Shaping a nanobody against a DUF4286 family protein

The chemical problem at this site was one of mixed character. The target, a DUF4286 family protein from Lacihabitans, presented a largely helical surface where aromatic and aliphatic side chains lay among charged and polar ones, and a nanobody had to accommodate both kinds. Every structure and binding effect described here was computed, not measured.

The target sequence: MLLENITFSVSKSNSAAFEAWIKGEIEDIRIWVEDIHSYKLLTEIDPESSNYSIQFTFSTKEQFDVFKQLHFDVLLSKAQNKFLGEILHFNTLLQKF

The starting nanobody: QVQLQESGGGLVQAGDSLRLSCAASGRNLSLDIMGWFRQAPGKEREFVAASQRTEYYADSVKGRFTISRNNAKNTVYLQMNSLKPEDTAVYYCVAVIPGRRYGLLRGGMIIYWGQGTQVTVSS

Here is the predicted structure of the unmutated complex.
């Protein structure tokens, strides 16, 4: 089992807009992945930003690779456009042991 | 079982056009994703174009390549114009089906690949 974790960092002024937006994007993506889980980080990393963890699970590396090309890169491009580059992200691909 | 058959590859010169076709059998794919990936020698397979509700393209081919589909024939096409030597690759048709529409209890995707068709663009 593979897990792609995406941490999004947005300004606190954009938090409500991001939460509403990502919720809609997740519903469009849900049928393509095994599971999605979304979290808001309670640990404060930066006092001027809110941080979110969006987690996607896959059975195989091939599924992740196809998802990345068809959905993930599109999602990131939409985020940059919607938040005018005031959003950062960091990805970590994990394997369950 | 889905089977994908590509055709239309060949050797052409830079600036030429080619049209690839991929006929699918075993399932009506009108609600699913059909598309194209390519693999150049020594490189990983990379996305080219896909069709579902709308069309999606890799940045390197936007404006030069056009994906279209004929759902009645269960076939997807890739029109490749203004070809460049860097477009040289094996082109693979792909079908991507959500697991729930395939009858699985969970989400996820089922992926079918064609055998590939060689496109060679000489300078």
């Amino acid at each position: 089992m593979l897990l792609e974790n995406i941490t999004f960092s947005v300004s606190k002024s954009n938090s409500a807009a991001f939460e509403a937006w990502i919720k809609g994007e997740i519903e469009d993506i849900r049928i393509w992945v095994e599971d999605i889980h979304s979290y808001k980080l309670l640990t404060e990393i930066d006092p001027e930003s809110s941080n979110y963890s969006i987690q996607f699970t896959f059975s195989t590396k091939e599924q992740f690779d196809v998802f990345k090309q068809l959905h993930f890169d599109v999602l990131l491009s939409k985020a940059q456009n919607k938040f005018l580059g005031e959003i950062l992200h960091f990805n970590t691909l994990l394997q369950k042991f | 079982q889905v089977q994908l058959q590509e055709s239309g590859g060949g050797l052409v010169q830079a600036g030429d056009s080619l049209r690839l076709s991929c006929a699918a059998s075993g399932r009506n794919l009108s609600l699913d994703i059909m598309g194209w990936f390519r693999q150049a020698p020594g490189k990983e397979r990379e996305f080219v174009a896909a069709s579902q509700r709308t069309e999606y393209y890799a940045d390197s081919v936007k404006g030069r390549f056009t994906i279209s589909r004929n759902n009645a024939k269960n076939t997807v096409y890739l029109q490749m114009n203004s070809l460049k030597p860097e477009d040289t690759a094996v082109y693979y048709c792909v079908a991507v089906i959500p697991g729930r529409r395939y009858g699985l209890l969970r989400g996820g995707m089922i992926i079918y690949w064609g055998q590939g068709t060689q496109v060679t663009v000489s300078s």

Residues are numbered sequentially along each chain, with no antibody numbering scheme. Each round mutated the best design so far, called the parent.

Round 1. We begin in CDR3, with G to W at position 107 and G to N at position 108. G107 had grazed target I31, V33 and E34, while G108 made a backbone-to-backbone hydrogen bond with V33. This binder was predicted to grip the target far worse. No reliable pose emerged, and either mutation could have been responsible.

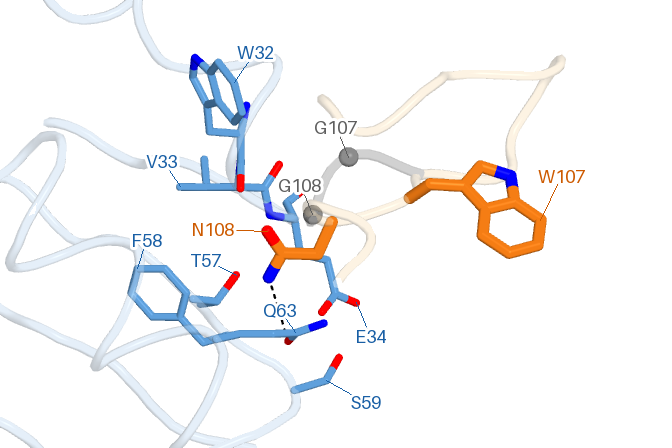
Mutations at 107 and 108 near target V33 and E34, with old side chains gray, new ones orange and target residues blue. Each close-up shows one of several predicted models, with close polar atoms joined by dashes; the text counts only contacts that most of the models share.

Round 2. Next came I to A at position 33 in CDR1, again with G to N at position 108. I33 had rested against target W32 and L70, and G108 bonded to V33. Against the parent, the pair likely lost on binding. Its placement was uncertain, but lost hydrophobic packing or a disturbed backbone bond were plausible causes.

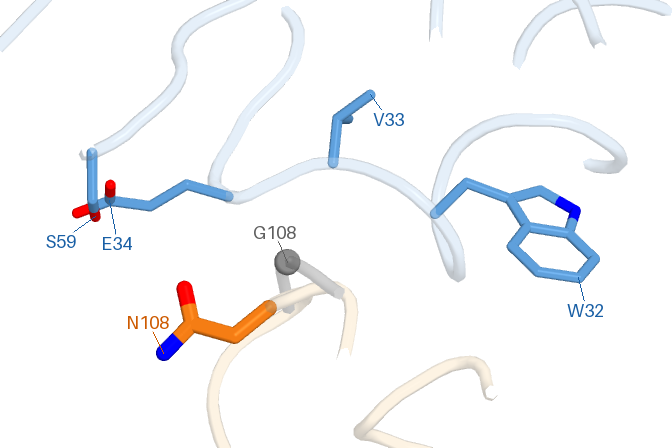
G to N at 108, with target W32, V33 and E34.

Round 3. G to W at position 107 was tried alone, replacing the glycine that grazed target I31, V33 and E34. What this variant did to predicted binding was improve it, and it became the parent. W107 lay against target I31, probably burying more nonpolar surface. That cast suspicion on N108 in round 1.

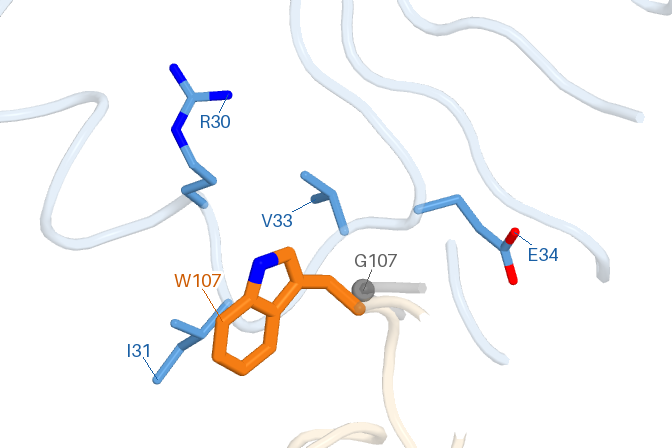
G to W at 107, with target R30, I31, V33 and E34.

Round 4. Y to F at position 56 in CDR2 accompanied G to R at position 108. Y56 had contacted target V74, and G108 held its bond to V33. The computed outcome for target engagement was a large loss. No dependable pose was found. Perhaps the close backbone approach at 108 left little room for a side chain.

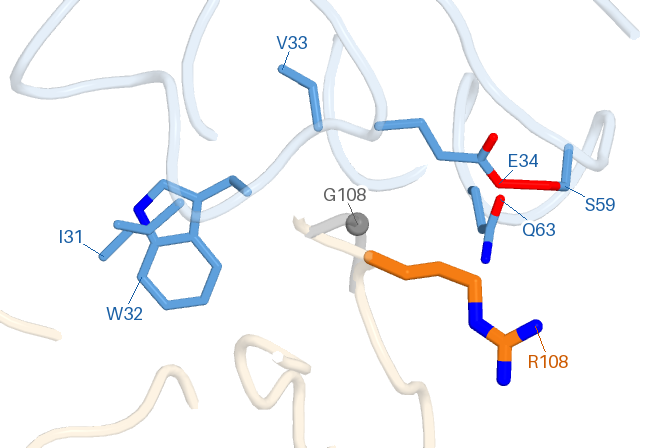
G to R at 108, with target I31 through E34, S59 and Q63.

Round 5. The mutations were Q to E at position 52 in CDR2 and V to I at position 96 in CDR3. Q52 had brushed target W32, and V96 sat against W32 and V66. The pair was expected to improve binding, and both were carried forward. E52 skimmed L70 and I96 retained V66. Framework F37 gained target E62, D65 and V66, although binder Y56 left V74, I111 left V66 and W113 lost its hydrogen bond to E62. The interface may have settled more favorably, but neither mutation could be credited alone.

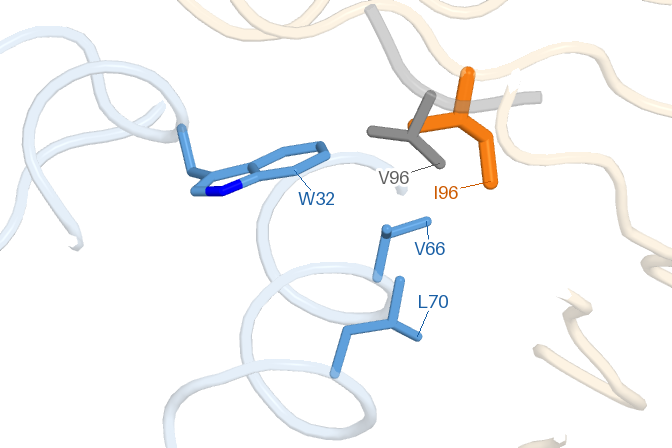
V to I at 96, with target W32, V66 and L70.

Round 6. Y to L at position 56 was paired with P to A at position 98 in CDR3. Y56 now touched target L70, and P98 lay on I31 and W32. The variant performed worse than the parent in the model. L56 reached L70 and V74, and A98 kept proline's partners, but binder F37 lost its recent gains as some older contacts returned. That shift, or a looser loop, may have been the cost.

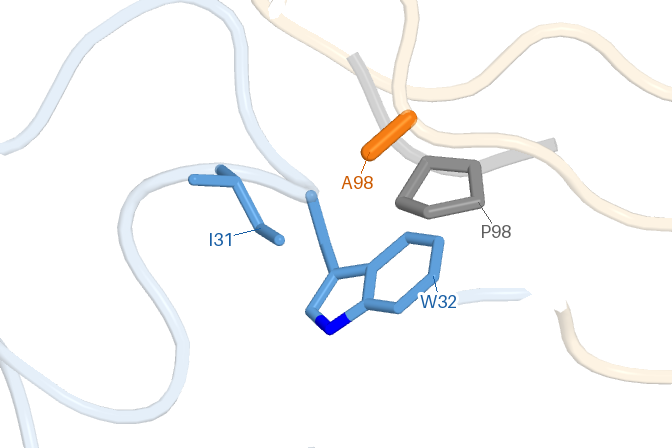
P to A at 98, with target I31 and W32.

Round 7. Here we had I to V at position 33 and R to N at position 100 in CDR3. I33 had spanned target W32 and L70, while R100 had no lasting partner. The modelled grip was far worse. N100 touched target I31, but binder V33 retained only L70, suggesting that the shorter side chain could not reach W32.

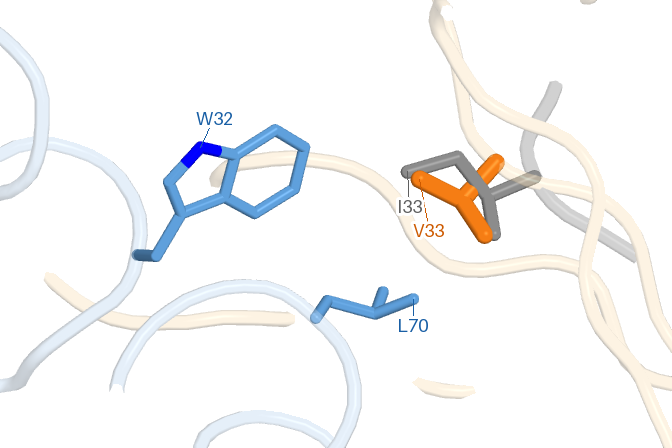
I to V at 33, with target W32 and L70.

Round 8. P to N at position 98 came with R to P at position 100. P98 had covered target I31 and W32, and R100 had no regular contact. Against the parent, this variant likely lost heavily on binding. Yet N98 kept both partners and hydrogen-bonded to the I31 backbone, while binder R101 and R106 formed salt bridges with target E34 and D35. P100 found no partner, and binder M109 lost target F67. Moving the proline may have strained the loop.

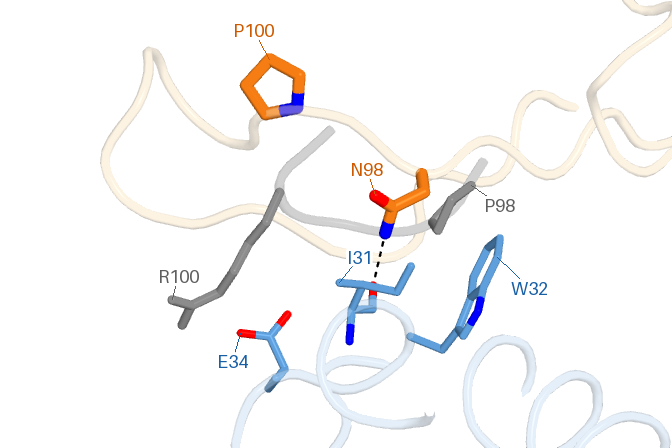
P to N at 98 and R to P at 100, with target I31, W32 and E34.

Round 9. The mutations were Y to S at position 57 in CDR2 and G to I at position 99 in CDR3. Y57 had skimmed target Q69, and G99 hydrogen-bonded with I31, backbone to backbone. The effect on predicted binding was to reduce it sharply. Neither replacement held a contact. Despite gains elsewhere, binder F37 lost target E62 and D65, and M109 lost V66. A branched residue may have disfavored the backbone shape that glycine allowed.

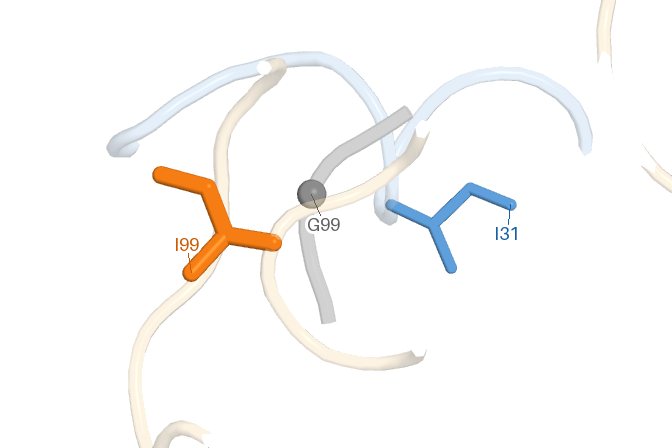
G to I at 99, with target I31.

Round 10. CDR2 received E to F at position 52 and Y to F at position 57, where the old residues had lightly touched target L70 and Q69, respectively. The computed outcome for engagement was a large loss. The model could not place this binder confidently, leaving the cause unclear.

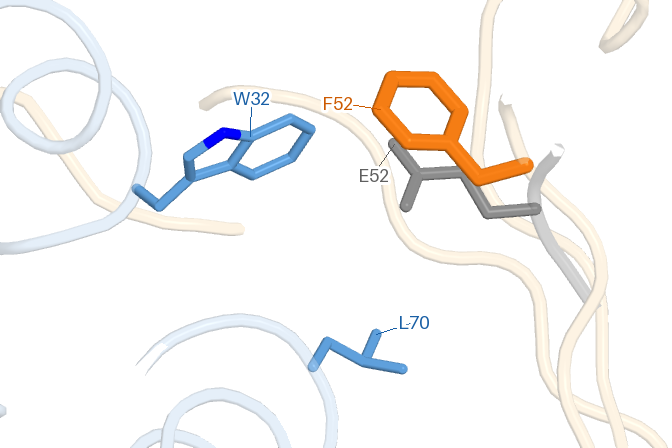
E to F at 52, with target W32 and L70.

Round 11. In CDR3, L to G at position 105 joined R to K at position 106. Neither old residue held a stable contact in this parent, although R106 had begun with a salt bridge to target E34. The pair was expected to improve binding, and both were kept. Neither new residue engaged the target steadily, so contacts did not explain the gain.

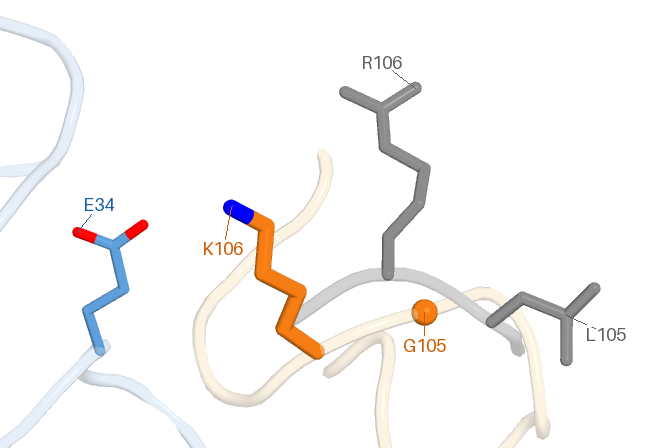
L to G at 105 and R to K at 106, with target E34.

Round 12. A to F at position 50 in CDR2 came with G to K at position 108. A50 had grazed target L70, and G108 now bonded with the backbones of I31 and V33. The variant was predicted to perform far worse than the parent. F50 reached target V66, Q69 and L70, but K108 merely brushed S59 and Q63, with both backbone bonds gone. Binder G99 gained a bond to I31, while F47 lost L70 and M109 lost F67. Again, a side chain at 108 seemed disruptive.

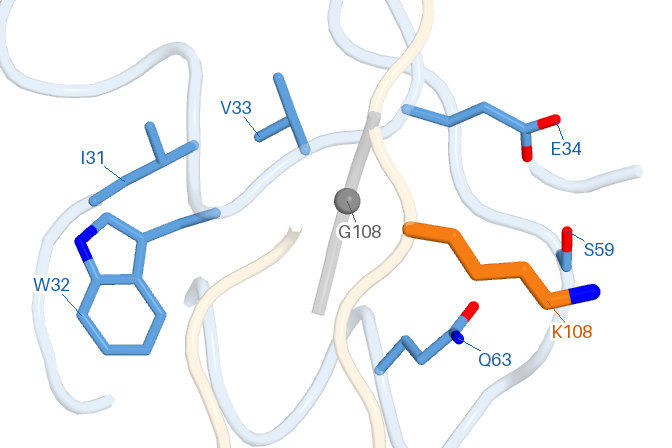
G to K at 108, with target I31 through E34, S59 and Q63.

Round 13. I to D at position 96 accompanied P to M at position 98. I96 had rested on target V66, and P98 on I31 and W32. This binder was computed to grip far worse. It had no trustworthy pose; burying a carboxylate against valine would plausibly be costly, as might losing proline's rigidity.

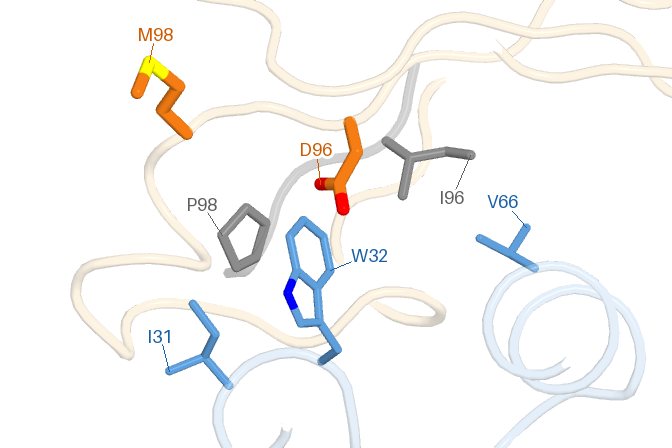
I to D at 96 and P to M at 98, laid onto the parent's pose with target I31, W32 and V66.

Round 14. Y to K at position 56 was combined with I to V at position 96. Y56 had lain on target Q69 and L70, and I96 on V66. Against the parent, the pair likely lost by a wide margin on binding. K56 hydrogen-bonded to the L70 backbone, and V96 touched W32. Binder F37 traded E62, D65 and V66 for Q69, while I111 and W113 recovered older contacts. Undoing much of round 5's rearrangement, or removing the aromatic ring, may have mattered.

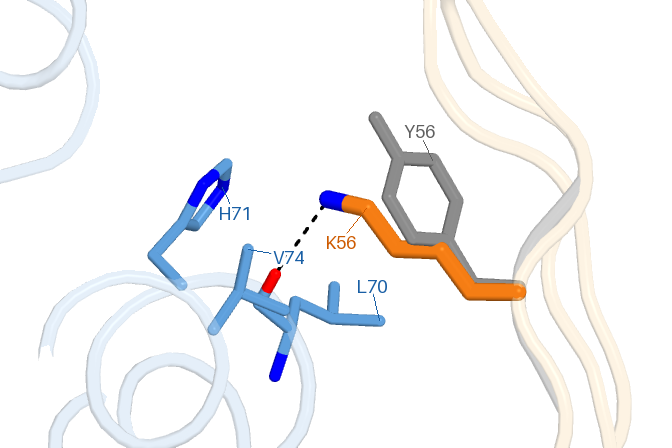
Y to K at 56, with target L70, H71 and V74 and the parent laid onto the new pose.

Round 15. R to Y at position 101 replaced a CDR3 residue that just reached target I31. What this did to predicted binding was reduce it greatly. Y101 touched I31 just as lightly, so the contacts offered no explanation.

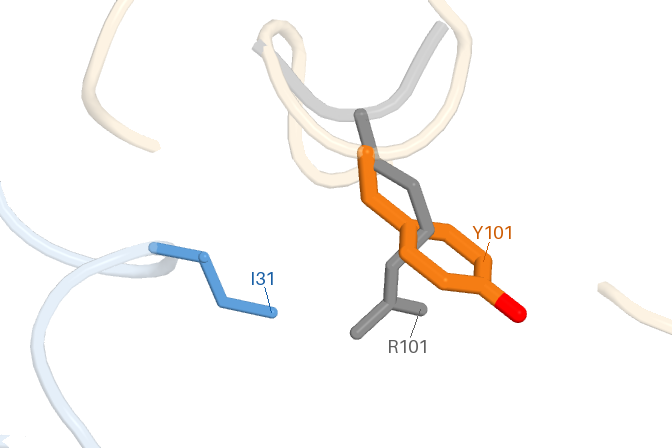
R to Y at 101, with target I31.

Round 16. D to W at position 32 in CDR1 replaced an aspartate lying against target W32. The modelled outcome for engagement was a large loss. The new tryptophan found no consistent partner, and binder F47 lost target L70. The ring was perhaps too bulky to sit where aspartate had.

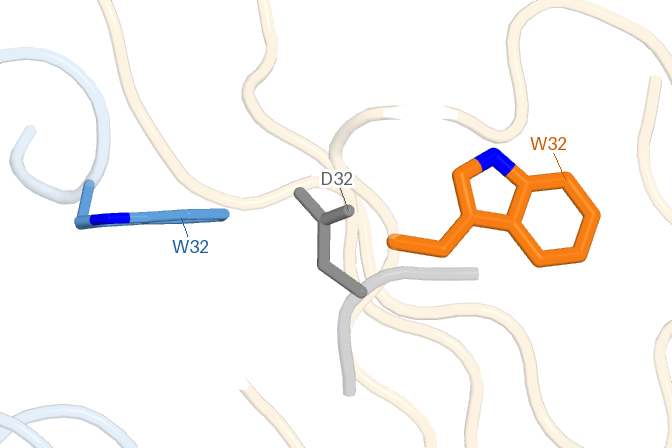
D to W at binder position 32, with target W32.

The best design came from round 11. It carried E52, I96, G105, K106 and W107, had a confidently modelled interface, and was predicted to bind far better than the start.

Its sequence: QVQLQESGGGLVQAGDSLRLSCAASGRNLSLDIMGWFRQAPGKEREFVAASERTEYYADSVKGRFTISRNNAKNTVYLQMNSLKPEDTAVYYCVAIIPGRRYGLGKWGMIIYWGQGTQVTVSS

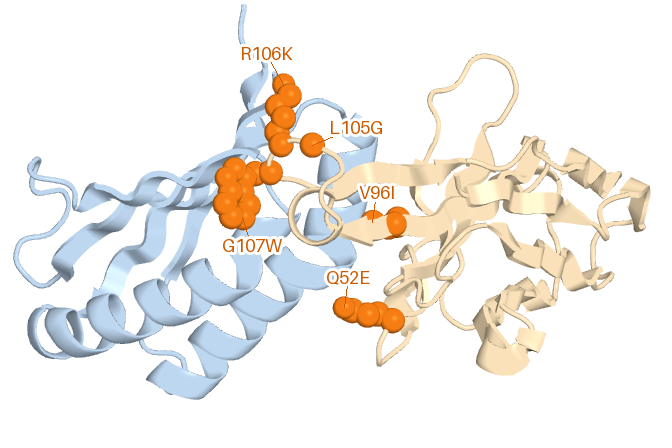
The final complex, with target pale blue, binder pale orange and mutated side chains as orange spheres.

So what did this target want? The predictions favored hydrophobic coverage of target I31, W32, V66, F67 and L70, supplied by binder I33, I96, P98 and M109, with the compact D32 also against W32. They favored aromatics around that patch: F37 on target E62, D65 and V66, F47 and Y56 on Q69 and L70, and W107 on R30, I31 and E34. Binder I111 and W113 covered target E62. Backbone hydrogen bonds completed the fit, from G108 to target I31 and V33, and from M109 to Q63.

The predictions argued against bulk at binder position 32 and tyrosine at 101. More tentatively, because these mutations came in pairs, they disfavored replacing G108, G99, P98 or Y56, shortening I33, or putting a charge at 96. Extra salt bridges or aromatic contacts did not by themselves ensure better predicted binding.